Q: What surface of the target does this binder cover?

A: The target is a bacterial thioredoxin, a thiol reductase. The 77-residue minibinder lays its first and third helices over a short target helix and the neighboring loops, one of which bears a tryptophan. All structures and outcomes here are computed rather than measured, so they may be mistaken.

Q: Here is the target sequence: MNMKPTVEIDEANFETEVLRSSQPVLVEFATGWSLPSMMLDGALDEIAAEFVDRLKVATVKLDRSPNLGLWYGIRCIPTMLYFVDGEVSIGIFGTTSKEAILSQLKPAISSRHMPEPNLINMTSTTKPQSYAP

And here is the starting binder: PPNMTPEQREVARRAFAFAAREVEERRARNGGFSERDVEEVHAKAWAIHADRLRRHASRELQDRLRDFFLLVLRAAL

Computed backbone of the complex, before any changes:
């Protein structure tokens, strides 16, 4: 039995694997055809293995599940959204390193149950706003 | 974000499946995917697969889907 460190998400399992997860979920929104996304996948696999008991790492392939990207207002590829109790807490935009991802997540991972969502700073990721002129 | 009907979701899925094939074929044929390819695939997918959305969806939904589709295609550059 070979368990992948990350979970592939589509519309059929999004509610169960992300919205109803008892652990925080770091969801990557990417495509299978972008080289920057492919490099990020390696970093995410490492994070998934390192934090297996503290967070879940998941991926959404936007070319296969475009409606999830539309719902969350994805305007940059790749984008990672950090879900806590079914709500987006942190957004990380563009290609980045494992270390940069962890740097942005460490305050949230260390601080349990802080009732301060970052939704105002991340409103564009949970509620699409921008139409490219 | 606007709520989409199951039919509208299926139209979107078909448009993106079409685009995925075009990206693969053009990369194989041309050794890459250019800005011109983005424009051509975007216009073609919209004309073939999204016409039903145009007739029955709000202008806001149409604009959001069109822009999002373009964003995803540009990831192939």
């Amino acid at each position: 039995m070979n368990m992948k460190p990350t979970v592939e998400i589509d519309e059929a399992n999004f509610e169960t694997e992300v919205l109803r997860s008892s652990q925080p979920v770091l969801v990557e929104f990417a495509t299978g055809w972008s080289l920057p996304s492919m490099m990020l996948d390696g970093a995410l696999d490492e994070i998934a293995a390192e934090f297996v008991d503290r967070l879940k790492v998941a991926t959404v392939k936007l070319d296969r599940s475009p409606n999830l990207g539309l719902w969350y207002g994805i305007r940059c590829i790749p984008t990672m959204l950090y879900f806590v109790d079914g709500e987006v807490s942190i957004g990380i935009f563009g290609t980045t390193s494992k270390e940069a991802i962890l740097s942005q997540l460490k305050p949230a991972i260390s601080s349990r149950h802080m009732p301060e969502p970052n939704l105002i700073n991340m409103t564009s990721t949970t509620k699409p706003q921008s139409y490219a002129p | 974000p606007p709520n989409m009907t199951p039919e509208q979701r299926e139209v979107a899925r078909r448009a993106f499946a079409f685009a995925a094939r075009e990206v693969e074929e053009r990369r194989a044929r041309n050794g890459g995917f250019s800005e011109r390819d983005v424009e051509e695939v975007h216009a073609k997918a919209w004309a073939i697969h999204a016409d039903r959305l145009r007739r029955h969806a709000s202008r806001e939904l149409q604009d959001r889907l069109r822009d999002f589709f373009l964003l995803v295609l540009r990831a192939a550059l």

Call the best design so far the template. In round 1, how does R64W with V72I fare against it?

A: It is predicted to fare far worse. Binder Arg64 only grazes the target, whereas Trp64 lies against target Gly73 and Arg75. Binder Ile72 still touches target Trp33, but loses valine's backbone hydrogen bond to it and trades target Ile77 for Leu62. Either edit could be responsible.

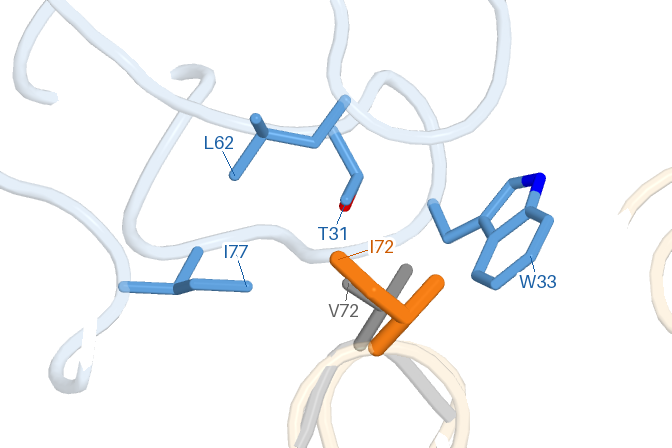
V72I is shown with the old side chain gray, the new one orange, and target Thr31, Trp33, Leu62 and Ile77 blue. Here and below, any dashes link polar atoms that lie close in one sampled model; the text counts only contacts that most of the models share.

Q: In round 2, is binding worse or better with R27K and R64Q?

A: Neither; predicted binding is about the same, and the template stays. Binder Lys27 keeps arginine's hydrogen bond to the backbone of target Trp33 but not its packing, while Gln64, like Arg64, just brushes target Leu70. Binder Val72 also loses its backbone bond to Trp33, apparently at little cost.

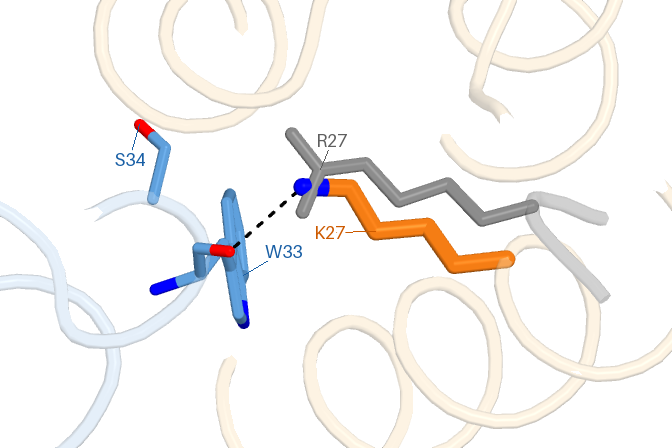
R27K is shown beside target Trp33 and Ser34.

Q: Where does F68Q stand in round 3?

A: Ahead in the predictions, so it becomes the template. On the binder's third helix, Phe68 rests against target Leu62, Pro66, Gly69 and Leu70. Gln68 keeps the Gly69 and Leu70 packing and hydrogen-bonds to the backbones of Pro66 and Leu70. Binder Leu71 now reaches target Cys76, and binder Val72 reaches target Thr31 and Leu62. The amide's bonds and this wider packing may both help.

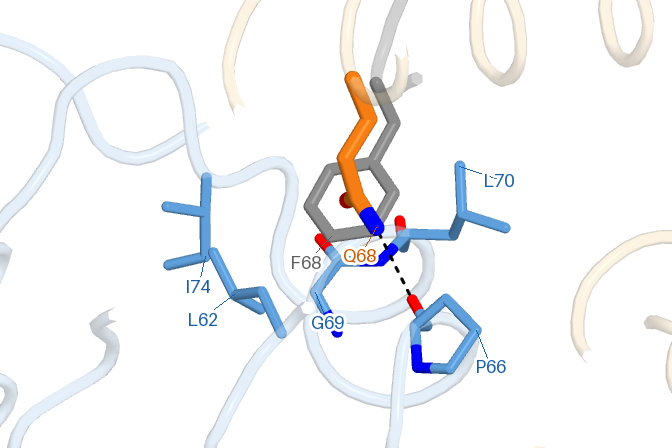
F68Q is shown among target Leu62, Pro66, Gly69, Leu70 and Ile74.

Q: Are V23F and R64P likely to make the binder stickier in round 4?

A: No, it is predicted to be far less sticky. In the template, binder Val23 touches target Trp33, and binder Arg64 hydrogen-bonds to the backbone of target Leu70. The variant cannot be placed reliably, so its contacts are unknown. Proline may disrupt the third helix, or phenylalanine may crowd Trp33.

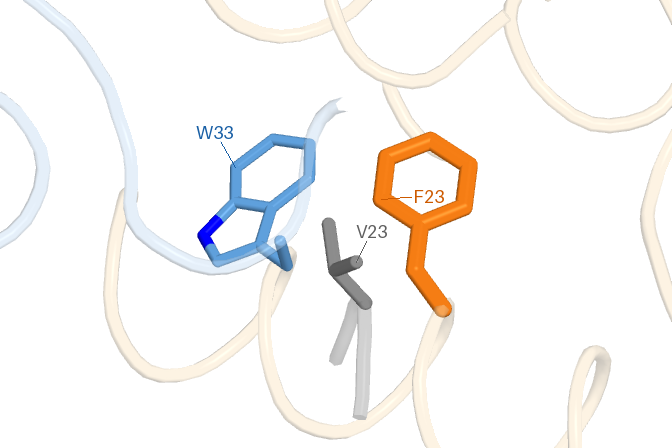
V23F is shown beside target Trp33.

Q: Does A75Y cost any binding in round 5?

A: Yes, the predicted loss is large. Binder Ala75, near the end of the third helix, sits against target Ile77. With tyrosine, no dependable bound arrangement emerges, which suggests too little room for a ring.

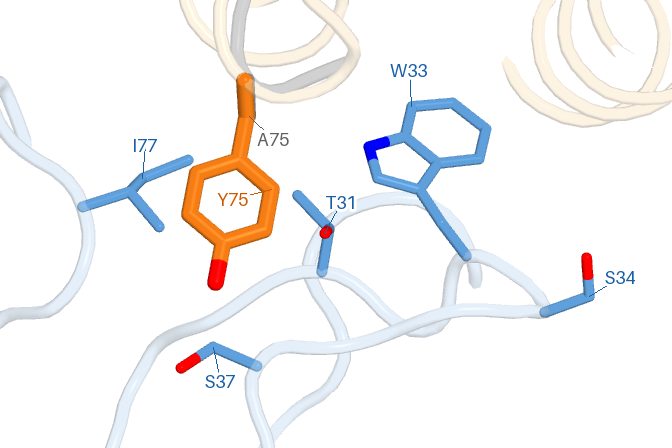
A75Y is shown with target Thr31, Trp33, Ser34, Ser37 and Ile77.

Q: Is binding lost with Q68K in round 6?

A: Yes, predicted binding declines steeply, and the binder's placement becomes uncertain. Binder Gln68 offers a neutral amide to the backbones of target Pro66 and Leu70. Lysine would bring a charge into this largely nonpolar patch, where burial is probably costly.

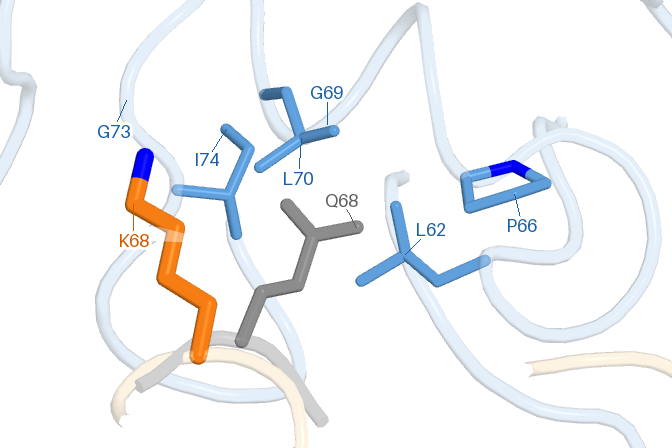
Q68K is overlaid on the template's pose, near target Leu62, Pro66, Gly69 and Leu70.

Q: How does A75L fare in round 7?

A: Far worse, by prediction. The contact between binder Ala75 and target Ile77 gives way to an unreliable complex. Leucine is chemically a good partner for isoleucine, so its size is the likelier problem.

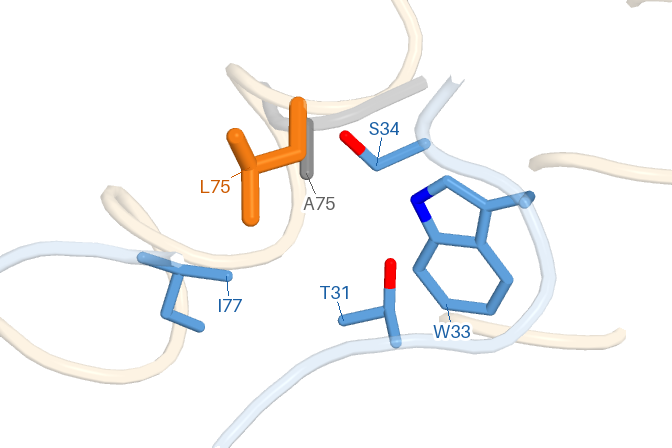
A75L is shown with target Thr31, Trp33, Ser34 and Ile77.

Q: Is binding worse or better with A76W in round 8?

A: Much worse, as computed. Binder Ala76 lies against target Trp33, and the variant has no convincing fit. A second tryptophan may simply not fit where a methyl group does.

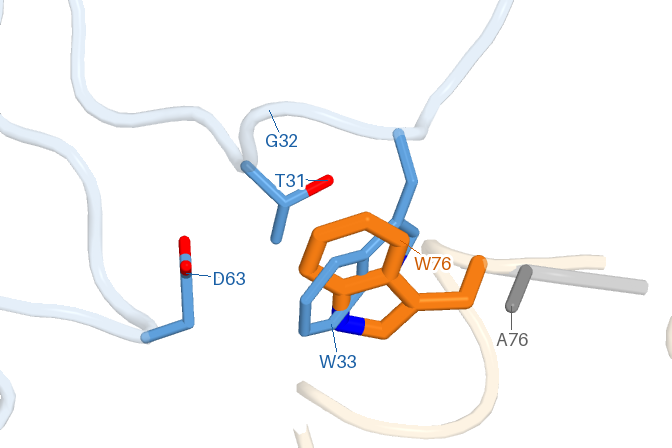
A76W is overlaid on the template's pose, near target Thr31, Gly32, Trp33 and Asp63.

Q: Where does V72M stand in round 9?

A: Far behind the template in predicted binding. Binder Val72 nestles among target Thr31, Trp33 and Leu62, with a backbone hydrogen bond to Trp33. Methionine leaves the docking unresolved, perhaps because its longer chain overfills the space.

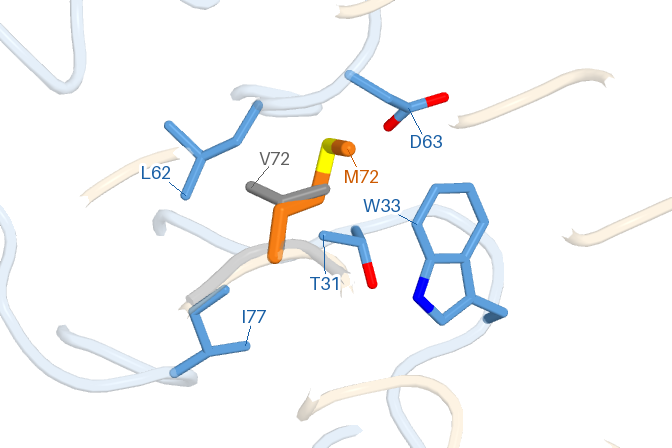
V72M is shown among target Thr31, Trp33, Leu62, Asp63 and Ile77.

Q: Are F16I and L65V likely to make the binder stickier in round 10?

A: No, it is expected to be less sticky. On the binder's first helix, Phe16 spans target Asp63 and Pro66, while Ile16 reaches only Pro66. Binder Val65 touches target Leu70 just as leucine does, and binder Arg27 loses its hydrogen bond to target Trp33. The missing ring is a plausible cause, though it is not tested alone.

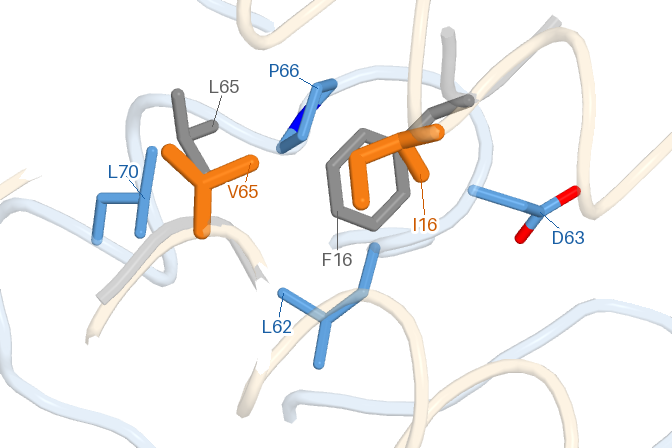
F16I and L65V are shown with target Leu62, Asp63, Pro66 and Leu70.

Q: Do A75Q and A76V cost anything in round 11?

A: Yes, a great deal of predicted binding. Binder Gln75 keeps target Ile77 and adds Thr31, and binder Val76 stays on target Trp33. However, binder Arg27 and Val72 lose their hydrogen bonds to Trp33, and binder Leu71 leaves target Ile74. Extra bulk at the helix end may disturb the surrounding fit.

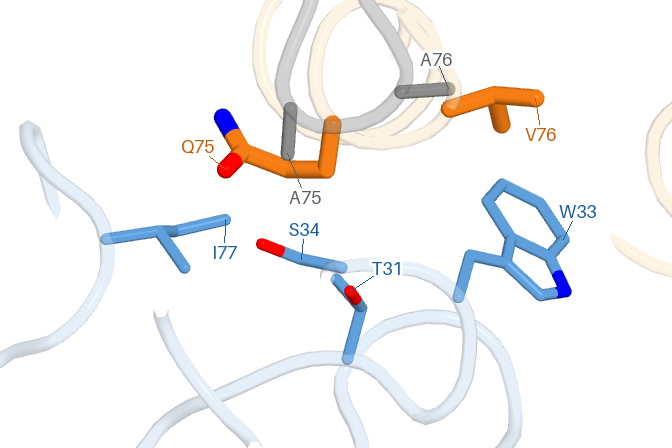
A75Q and A76V are shown with target Thr31, Trp33, Ser34 and Ile77.

Q: Is binding lost with P1Y and A75S in round 12?

A: Yes, modelled binding declines. At the binder's tip, Pro1 touches target Asn67 and Trp71, and tyrosine adds target Glu11 and Leu68. Binder Ser75 keeps target Ile77 and hydrogen-bonds to Thr31 and Trp33. Yet the backbone bonds of binder Arg9 with target Asn67 and binder Val72 with target Trp33 disappear, which may outweigh the additions.

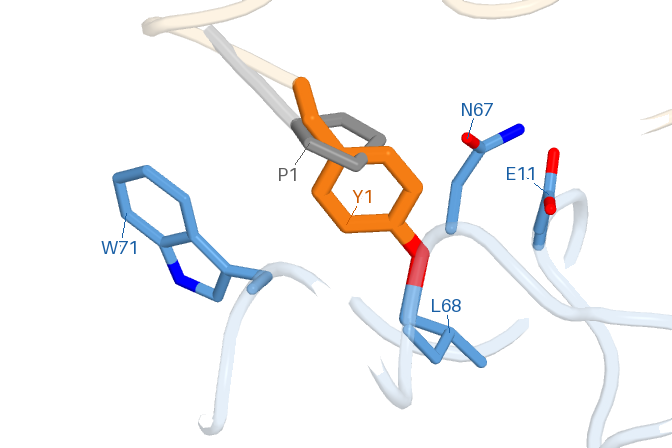
P1Y is shown with target Glu11, Asn67, Leu68 and Trp71.

Q: How does A20L with R64A fare in round 13?

A: Far worse in the predictions, with no trustworthy complex. In the template, binder Ala20 touches target Trp33, and binder Arg64 bonds to the backbone of target Leu70. Alanine cannot make that side-chain bond, and leucine may crowd Trp33, but their effects cannot be separated here.

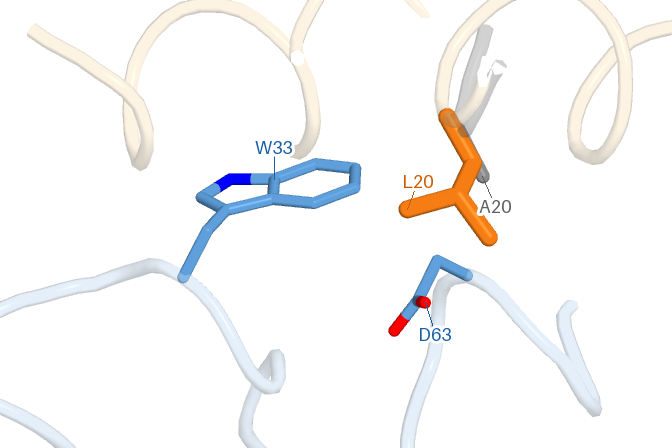
A20L is shown beside target Trp33 and Asp63.

Q: Is binding worse or better with A12I and L65V in round 14?

A: Better, as predicted, and both edits join Gln68 in the template. Binder Ala12 scarcely reaches target Pro66 and Asn67, whereas Ile12 presses against both and against Leu70. Binder position 65 keeps its contact with target Leu70. The added nonpolar packing makes Ile12 the likelier contributor, although neither edit is tested alone.

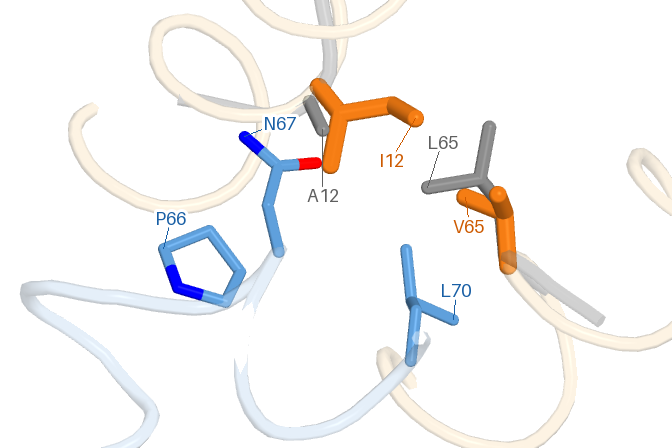
A12I and L65V are shown with target Pro66, Asn67 and Leu70.

Q: Where does Q68F with F69M stand in round 15?

A: Ahead in predicted binding, so both are carried forward. Binder Phe68 gives up glutamine's hydrogen bonds but covers target Leu62, Pro66, Gly69, Leu70 and Ile74. Binder Ala75 picks up packing against target Ile77, while binder Met4, Leu71 and Val72 lose target Leu70, Cys76 and Thr31, respectively.

Neither residue at binder position 69 touches the target consistently, and the contacts do not fully explain the contrast with round 3. Met69, or the edits at binder positions 12 and 65, may let the ring settle differently.

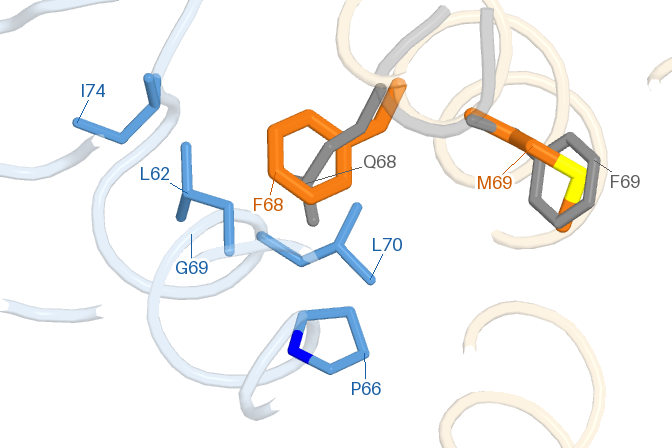
Q68F and F69M are shown with target Leu62, Pro66, Gly69, Leu70 and Ile74.

Q: Are P1A and I12H likely to make the binder stickier in round 16?

A: No, the prediction is less sticky. Binder Ala1 keeps proline's contact with target Trp71, but binder His12 holds only target Pro66 and Asn67, losing Leu70. Binder Pro2 gains that leucine, while binder Met4 leaves target Asn67 and binder Arg9 loses its salt bridge with target Glu11. Polar histidine may suit this patch less well than isoleucine.

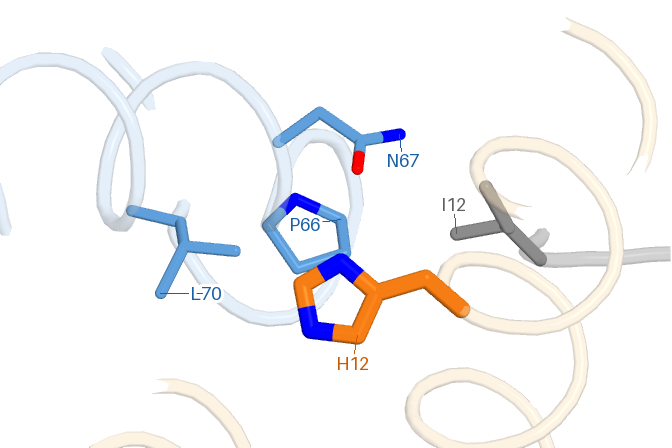
I12H is shown with target Pro66, Asn67 and Leu70.

Q: Do A20L and A75S cost anything in round 17?

A: Yes, computed binding falls. Binder Leu20 keeps target Trp33 and adds Asp63, and binder Ser75 keeps target Ile77 and adds a hydrogen bond to Thr31. Binder Arg27, however, stops packing against Trp33. Either edit might unsettle the fit around that loop.

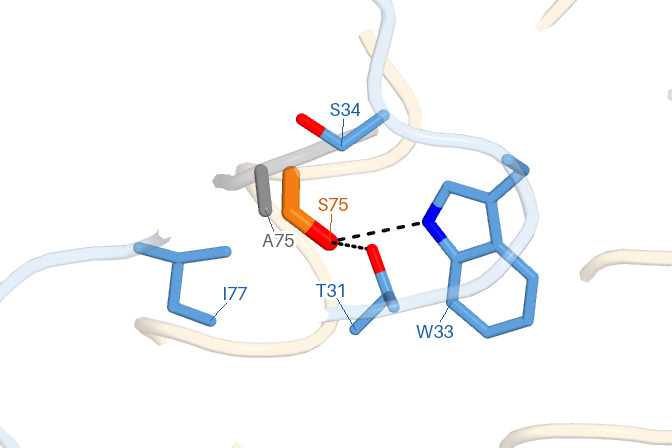
A75S is shown with target Thr31, Trp33, Ser34 and Ile77.

Q: Which design is best overall?

A: The round 15 template, which is predicted to bind far better than the start, with a confidently modelled interface. It differs by A12I, L65V and F69M, since position 68 is phenylalanine again.

Its sequence is: PPNMTPEQREVIRRAFAFAAREVEERRARNGGFSERDVEEVHAKAWAIHADRLRRHASRELQDRVRDFMLLVLRAAL

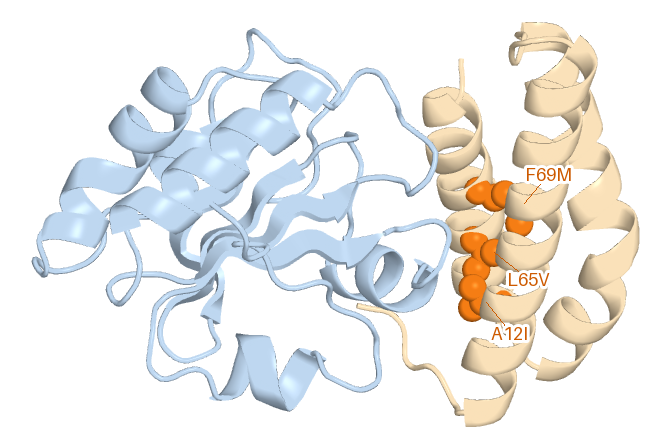
The whole final complex is shown with the target pale blue, the binder pale orange, and the side chains that differ from the start as orange spheres.

Q: What does this target want from a binder?

A: The predictions favor nonpolar cover over target Pro66 and Leu70, supplied by binder Ile12, Phe16, Val65 and Phe68. Glutamine at 68 is preferred in the starting background, while phenylalanine leads later, paired with Met69. Around this patch, the favored design uses binder Arg9 and Arg13 for salt bridges with target Glu11, and binder Arg27 and Arg64 for hydrogen bonds to the backbones of target Trp33 and Leu70.

Near target Trp33 and Ile77, the predictions favor compact binder side chains: Ala20, Val23, Val72, Ala75 and Ala76, with Leu71 alongside. They argue most directly against bulk at binder positions 72, 75 and 76, and against lysine at 68. Paired edits also caution against enlarging 20 or 23, removing the ring at 16, and using histidine at 12, serine at 75, or tryptophan, proline or alanine at 64.